# Mutating a minibinder against chorismate mutase

The target is chorismate mutase from Legionellaceae.

Target sequence: MPTIEQLREQIKNIDHDIIRFIALRQDLCKKMGALKRKAGKQIIDLEQEKKNFEYYESLSNEYSIDPKFIARLFKLIIINSRIIQQQKIQKVDSS

Starting binder sequence: STNQALFVIILAEIYVRDGEVSPEDAKELDKLLDEVEYRFQKWEDAVQNGDSKEVQDKNFDELVAAFEELAKAAAEALARALQ

A model of the two together, with the target as the first chain:
Amino acid sequence: MPTIEQLREQIKNIDHDIIRFIALRQDLCKKMGALKRKAGKQIIDLEQEKKNFEYYESLSNEYSIDPKFIARLFKLIIINSRIIQQQKIQKVDSS
Amino acid sequence: STNQALFVIILAEIYVRDGEVSPEDAKELDKLLDEVEYRFQKWEDAVQNGDSKEVQDKNFDELVAAFEELAKAAAEALARALQ
């Protein structure tokens, strides 16, 4: 049976991994946005977003986590990606 | 930075789900989250409708401000939860 201190340490390590994987995801999203701009494609792809949220729901059910909570977290992550991507467009256009 | 804001917001939402945040802070965070989602929808609609650059930029600036306000509230909620 783990102690409270051991659980706190395990949670801290998981929090670190969560932050690390979000950072990696957002970096991949930046690269995707750059490729879409070069190809003349819109960054917003509603059909792909629908598929992504279906996937998040499936994973949430697999791990017995509230899918509404997970969807809200991913929406925040996506909004952040759109903000960063839009700021890059504005920076490029102003130079 | 917006990435820093994202991480603080995500952590605060996890703390809300775990019951580590006061009911008052949880309600404020939910309100500000709704505002961010509303401002995002307004900006996204302006882009898709082909509204003027001025309208798109205004809506985008409002979204960024809402996101930063959420991040500030999230940081304060986390600070209180850690006392």
């Amino acid at each position: 049976m783990p102690t409270i201190e051991q659980l706190r340490e395990q949670i801290k390590n998981i929090d670190h991994d969560i932050i690390r994987f979000i950072a990696l995801r957002q970096d991949l999203c930046k690269k995707m946005g750059a490729l879409k701009r070069k190809a003349g494609k819109q960054i917003i792809d509603l059909e792909q977003e629908k598929k992504n949220f279906e996937y998040y729901e499936s994973l949430s059910n697999e791990y017995s986590i509230d899918p509404k909570f997970i969807a809200r977290l991913f929406k925040l992550i996506i909004i952040n990606s759109r903000i960063i991507q839009q700021q890059k467009i504005q920076k490029v256009d102003s130079s | 930075s917006t990435n820093q804001a994202l991480f603080v917001i995500i952590l605060a939402e996890i703390y809300v789900r775990d019951g580590e945040v006061s009911p008052e802070d949880a309600k404020e965070l939910d309100k500000l989250l709704d505002e961010v989602e509303y401002r995002f929808q307004k900006w996204e609609d302006a882009v898709q409708n082909g509204d003027s650059k001025e309208v798109q930029d205004k809506n985008f600036d409002e979204l960024v401000a809402a996101f930063e306000e959420l991040a500030k509230a999230a940081a304060e909620a986390l600070a209180r939860a850690l006392q």

Every structure and binding outcome here comes from computation rather than experiment.

## Trial 1: L6→V, R17→S, E44→R

Do these binder mutations favour predicted binding or disfavour it?

Result: Neither, it seems, so the starting design stays. On helix 1, V6 keeps target N80 but loses Q26, L76 and I77, and S17 gives up a salt bridge to target D66. On helix 2, R44 pairs with target E49 instead of R82, removing a like-charge encounter, which may offset the losses.

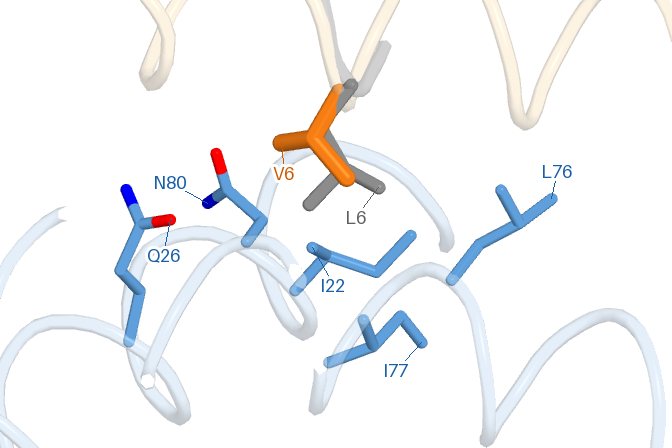
L6→V near target Q26, L76, I77 and N80, with the old side chain gray, the new one orange and target residues blue. The close-ups each come from a single predicted structure, whose polar contacts are dashed; a bond that most other predictions lack is treated as absent in the text.

## Trial 2: F7→V

Is the F7→V variant expected to keep, gain or lose binding?

Result: It is likely to keep it, and is not carried forward. F7 lies against target I19, I22 and A23, while valine reaches only I19. Binder L6 picks up target I22, perhaps compensating.

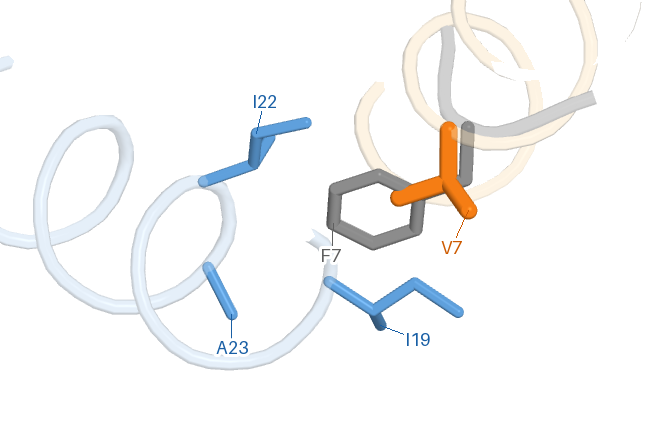
F7→V beside target I19, I22 and A23.

## Trial 3: T2→S, L6→T, E13→Y, F60→A

Does this variant outperform the best design so far in modelled binding?

Result: No, it underperforms. S2 loses target I83 and I84, while T6 and Y13 only graze the target. On helix 3, A60 gives up the ring's contacts with target I83, Q86, Q87 and Q90. Lost packing is a plausible cause, though no single mutation can be blamed.

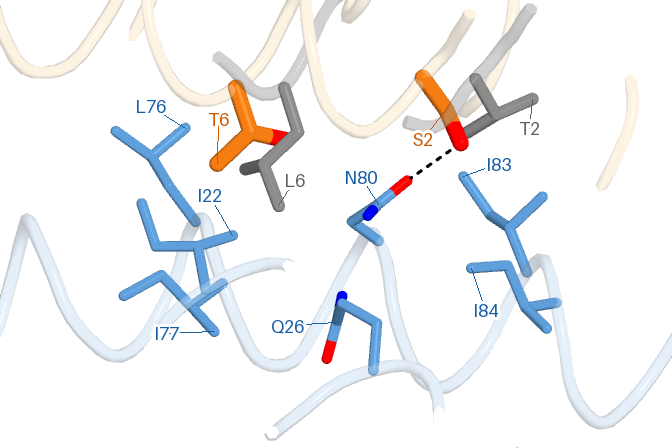
L6→T and T2→S with target L76, I77, N80, I83 and I84.

## Trial 4: F7→L

Does F7→L disrupt the binder's predicted association with the target?

Result: No, association is about the same, and F7 stays. Leucine holds target I19 and I22 but loses A23. As with valine, the result suggests that this hydrophobic patch does not need an aromatic ring.

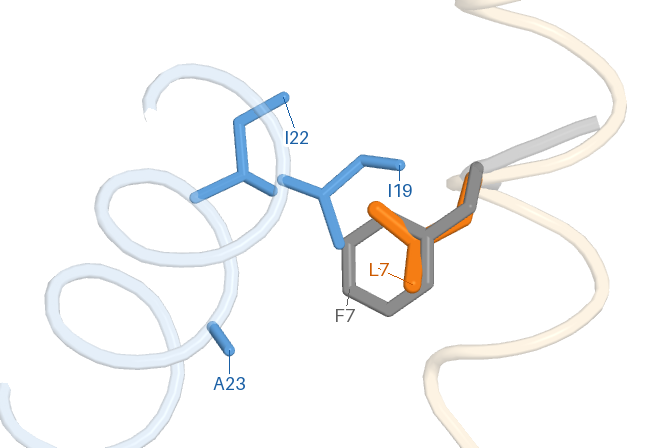
F7→L beside target I19, I22 and A23.

## Trial 5: L6→S, L33→D, F40→E, D57→L

How does this variant's predicted affinity compare with that of the best design so far?

Result: It matches closely and is not kept. S6 trades hydrophobic packing for a hydrogen bond to target N80. On helix 2, D33 and E40 form salt bridges to target R72 and R82 respectively, while binder D34 and E37 lose theirs to R72. Position 57 remains peripheral. Gains and losses may cancel.

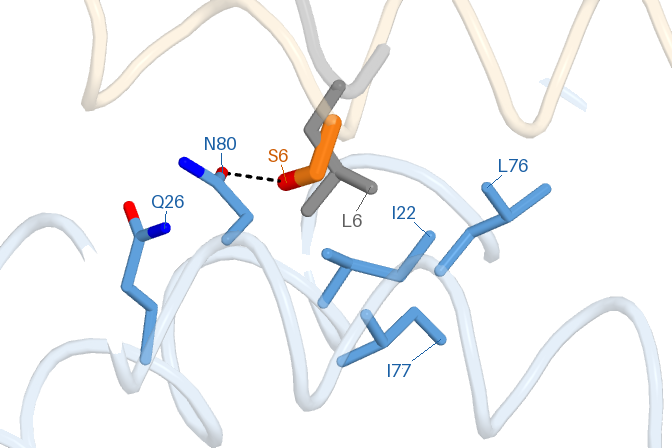
L6→S near target Q26, L76, I77 and N80.

## Trial 6: R17→H

Is R17→H predicted to favour binding or disfavour it?

Result: It favours predicted binding, and this becomes the best design so far. Histidine still rests on target F69 but lacks arginine's salt bridge to target D66. With no contact gained, the contacts do not explain the improvement.

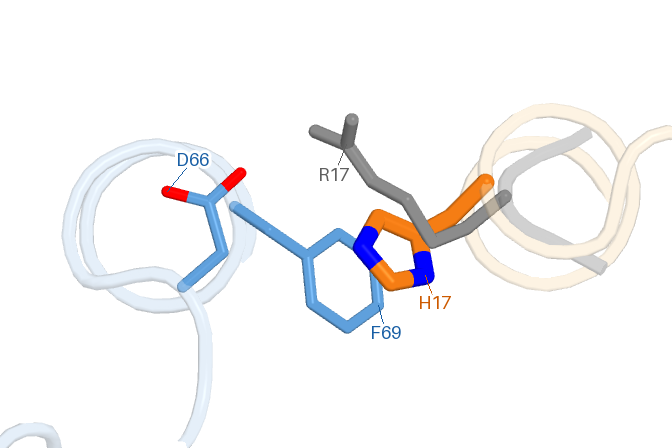
R17→H beside target D66 and F69.

## Trial 7: L6→T

Should we expect the L6→T variant to keep, gain or lose binding?

Result: It is expected to lose binding, so L6 stays. Threonine hydrogen-bonds to target N80 but leaves L76 and I77. That hydrophobic contact probably matters, and accompanying mutations may have masked its loss with valine and serine.

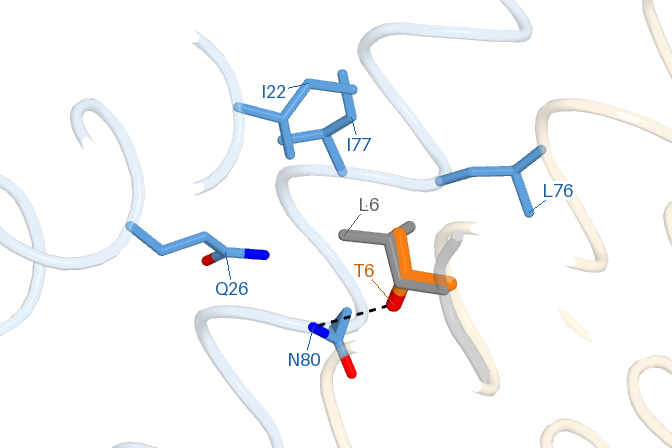
L6→T near target L76, I77 and N80.

## Trial 8: T2→S, H17→K, F40→D, Q48→M

Is this variant predicted to bind better than the best design so far?

Result: Yes, it is, and all four mutations are carried forward. D40 replaces a neutral ring with an acid that bridges target K75 and R82. K17 restores the salt bridge to target D66, M48 settles against target I44, and S2 loses target I84. Better charge pairing may contribute, but no mutation is tested alone.

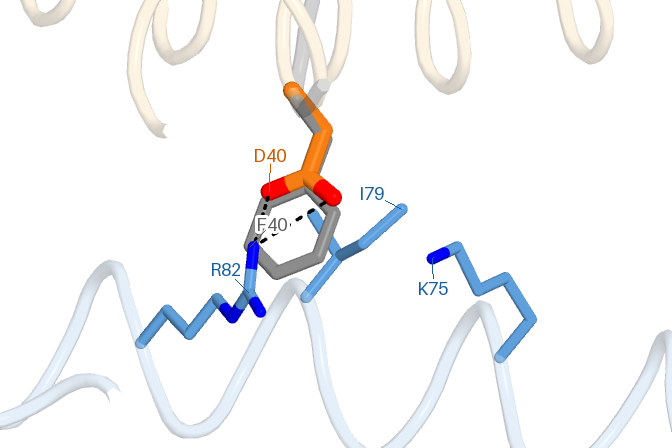
F40→D among target K75, I79 and R82.

## Trial 9: N3→S, K17→L, L63→V, F67→T

Do these mutations disrupt the modelled association?

Result: Yes, modelled association weakens, and they are dropped. L17 cannot pair with target D66, and S3 only brushes target Q26. On helix 3, V63 and T67 both keep target I83, but the contacts of binder F67 with target I79 and N80 disappear. Any of these losses could contribute.

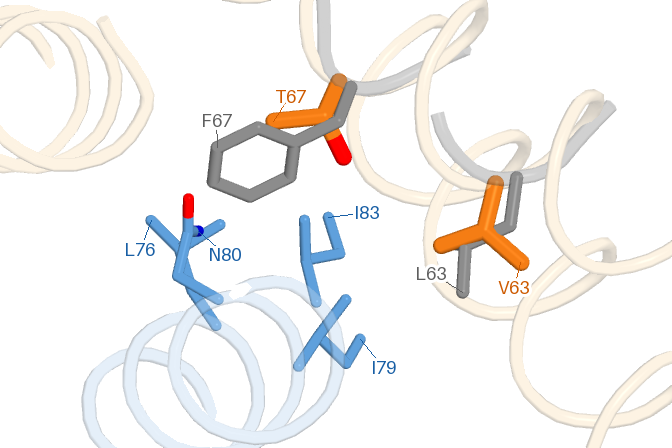
F67→T and L63→V near target I79, N80 and I83.

## Trial 10: D34→N

How does the D34→N variant compare with the best design so far in computed affinity?

Result: The two are about level, so D34 stays. The aspartate only skims target R72 in this model, whereas asparagine hydrogen-bonds to it. That extra polar contact appears to add little.

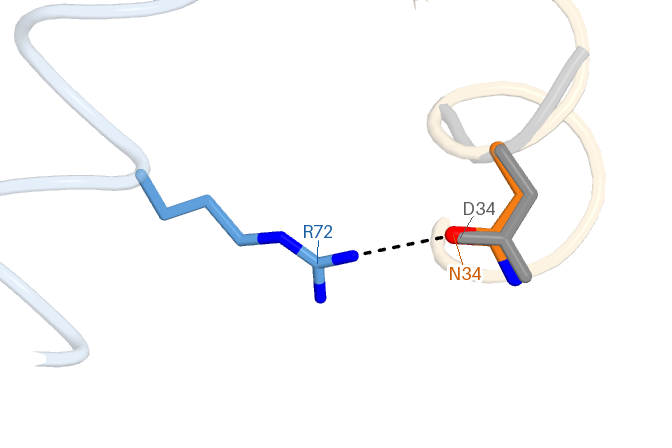
D34→N beside target R72.

## Trial 11: L33→I, E37→Y, E44→I, F60→T

Do these mutations help or hinder predicted binding?

Result: Neither, apparently, and none is kept. Y37 extends from target K75 onto L76 and I79, while I33 keeps leucine's partners. I44 sheds both the salt bridge to target R82 and the like charge near target E49. T60 retains only target Q86, and helix 1 loses target L76. The tyrosine's added packing may balance the losses.

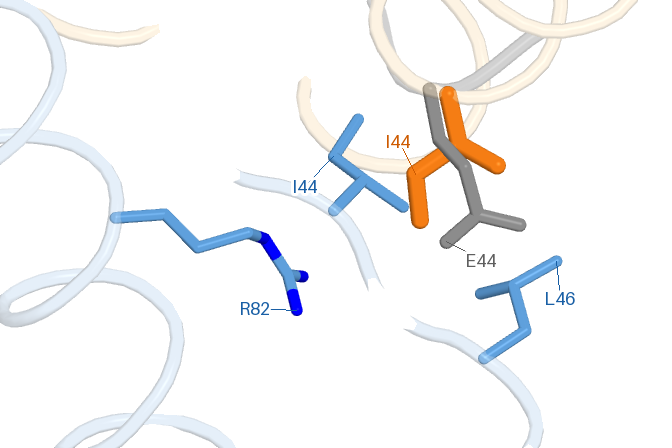
Binder E44→I near target I44, L46 and R82.

## Trial 12: E13→L

Is binding expected to hold, rise or fall with E13→L?

Result: It is expected to fall, so the variant is set aside. Glutamate and leucine both lie against target L73, and binder E37 gains a salt bridge to target R72. These contacts do not account for the decline.

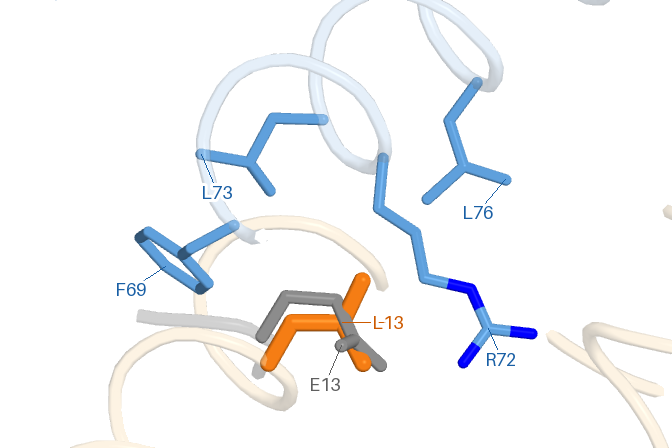
E13→L near target F69, R72, L73 and L76.

## Trial 13: F7→G, E13→L, L33→V

Does this combination outperform the best design so far in predicted binding?

Result: Yes, and all three mutations are carried forward. G7 gives up nearly all the ring's packing, while L13 keeps target L73 and V33 keeps target R72 and L76. Binder L11 gains target D15 and binder D30 adds a backbone hydrogen bond with target R72, though helix 1 loses target L76. Since E13→L alone does worse, the smaller side chains may let the helices settle differently.

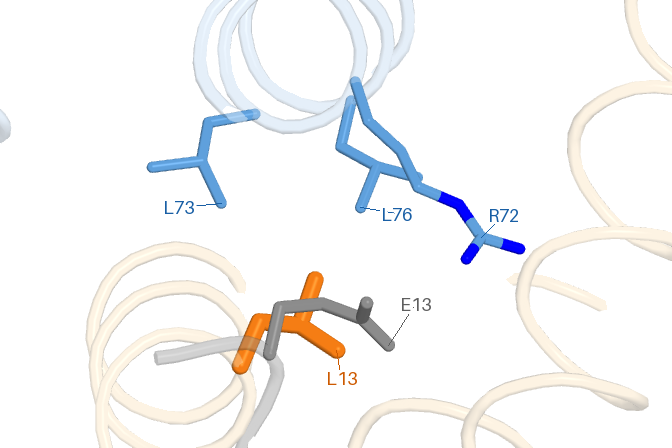
E13→L near target R72, L73 and L76.

## Trial 14: D34→N, E68→S, L70→A

Are these mutations predicted to disrupt association?

Result: No, predicted association is essentially unaffected, and they are not kept. N34 turns a salt bridge with target R72 into a hydrogen bond. Positions 68 and 70 on helix 3 have little or no target contact before or after, which may explain their tolerance.

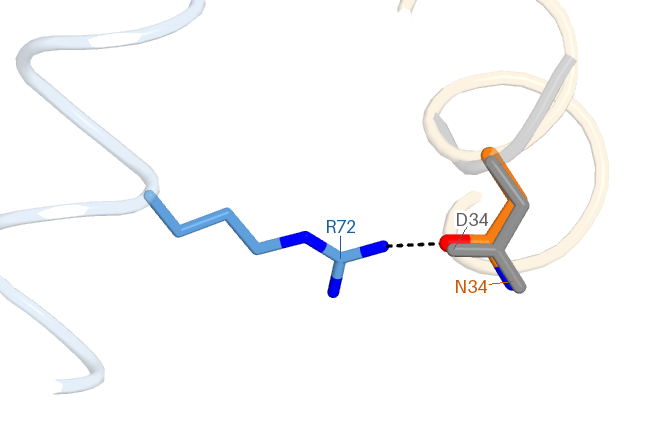
D34→N beside target R72.

## Trial 15: S2→N, I10→V, L13→N, W43→Y

Where does this variant's predicted affinity stand against the best design so far?

Result: It stands about level, so nothing changes. N2 hydrogen-bonds to target Q87 instead of N80, and V10 and N13 both loosen from target L73. Y43 loses target R82 but keeps I44 and hydrogen-bonds to Q86, so another large aromatic may serve here.

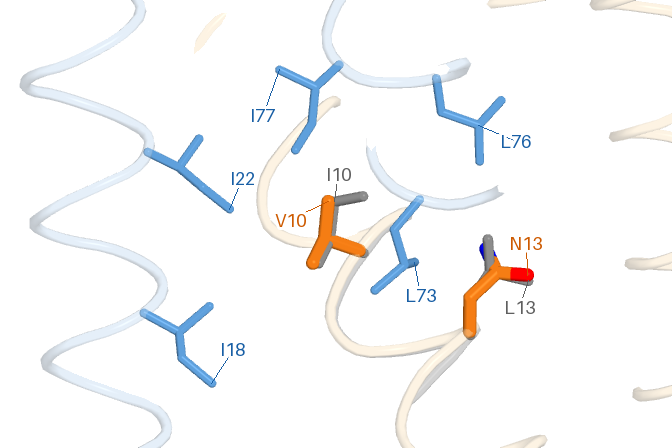
I10→V and L13→N near target I22, L73, L76 and I77.

## Trial 16: W43→H, E44→N, V47→I

Do these mutations favour modelled binding or disfavour it?

Result: They disfavour it and are dropped. H43 loses tryptophan's hold on target I44, R82 and Q86. N44 forfeits packing and the salt bridge to target R82, and I47 leaves target I44. Binder D40 also loses its bridge to target K75, suggesting that this whole stretch of helix 2 loosens.

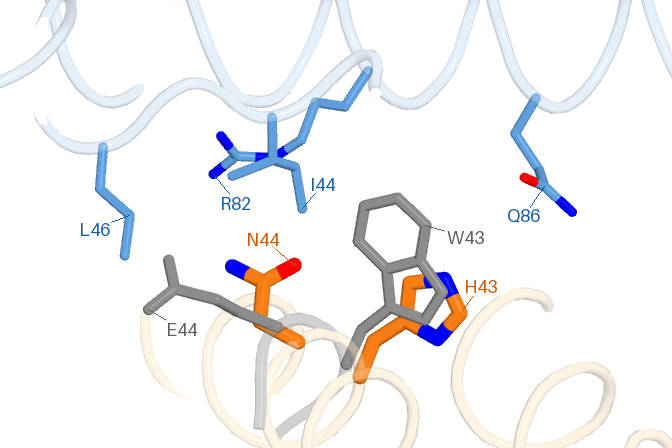
E44→N and W43→H near target I44, L46, R82 and Q86.

## Trial 17: V33→E

Is the V33→E variant predicted to keep, gain or lose binding?

Result: It is predicted to keep it, and V33 stays. Glutamate preserves the packing against target R72 and L76 and adds a salt bridge to R72. Binder D30 and D34 each lose a bond to that arginine, so the acids may be competing for one partner.

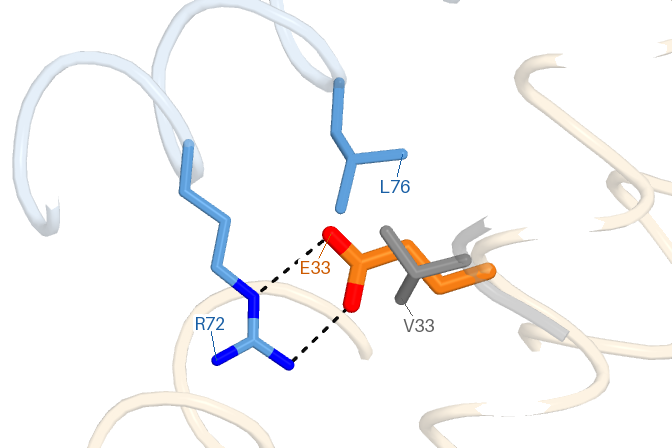
V33→E beside target R72 and L76.

## Trial 18: N3→K

Does the N3→K variant surpass the best design so far in computed binding?

Result: No, it is on par and is not kept. Asparagine hardly reaches the target, while lysine lies along target A23 and Q26 and pairs with D27. The cost of ordering a flexible side chain may cancel the benefit.

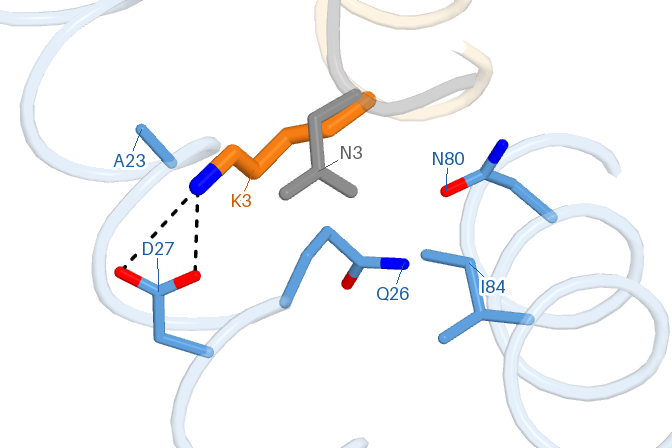
N3→K near target A23, Q26 and D27.

## Trial 19: S2→T, N3→E, M48→Q, A65→K

Do these mutations disturb the predicted association?

Result: No, it holds about steady, and none is carried forward. T2 adds contact with target I83, and E3 pairs with target K30 and meets I84. Q48 loses most of methionine's contact with target I44 and L46, possibly offsetting those gains. Position 65 stays off the interface.

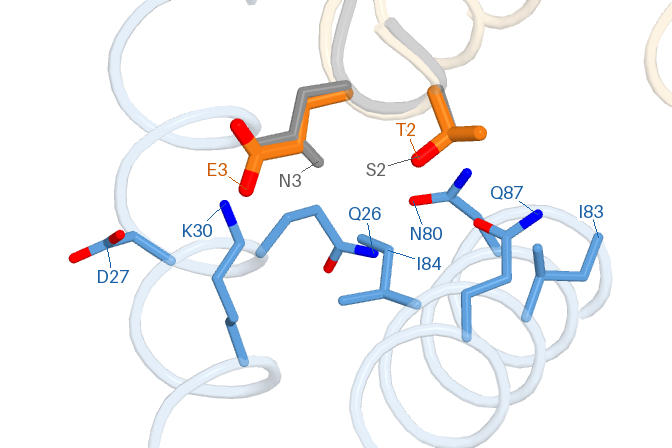
N3→E and S2→T near target K30, N80, I83 and I84.

## The overall best design

The design from trial 13 is the best overall. Its modelled interface is confident, and it is predicted to bind far better than the start. It carries T2→S, F7→G, E13→L, R17→K, L33→V, F40→D and Q48→M.

Final binder sequence: SSNQALGVIILALIYVKDGEVSPEDAKELDKLVDEVEYRDQKWEDAVMNGDSKEVQDKNFDELVAAFEELAKAAAEALARALQ

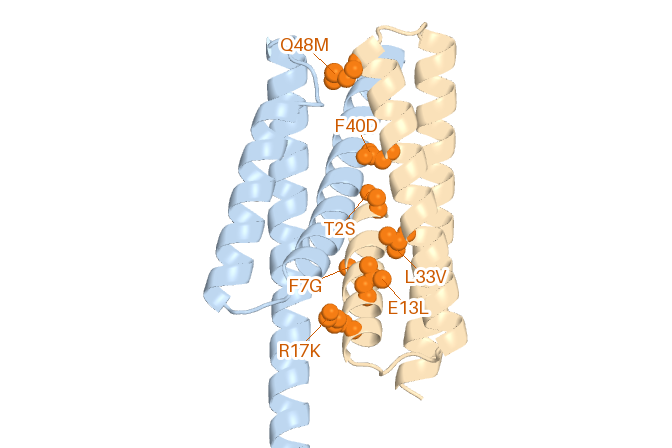
The final complex, with the target pale blue, the binder pale orange and side chains that differ from the start as orange spheres.

## What does this target want from a binder?

The predictions favour hydrophobic cover from all three helices. Binder L6 and I10 meet target I22 and I77, while binder F60, L63 and F67 gather around target I83. A large aromatic at binder position 43, with V47 and M48 nearby, covers the target's loop residue I44.

They also favour complementary charges: an acid at binder position 40 for target K75 and R82, and acids at 30, 34 and 37 around target R72, where another adds nothing evident. Binder position 17 does well with lysine or histidine against target F69, so its salt bridge appears optional. Position 7 needs no bulk, and leucine at 13 is favoured only alongside G7 and V33.

The predictions argue against threonine at binder position 6, and against combinations that strip packing from positions 43, 44 and 47 or shrink the helix 3 contacts without adding packing elsewhere.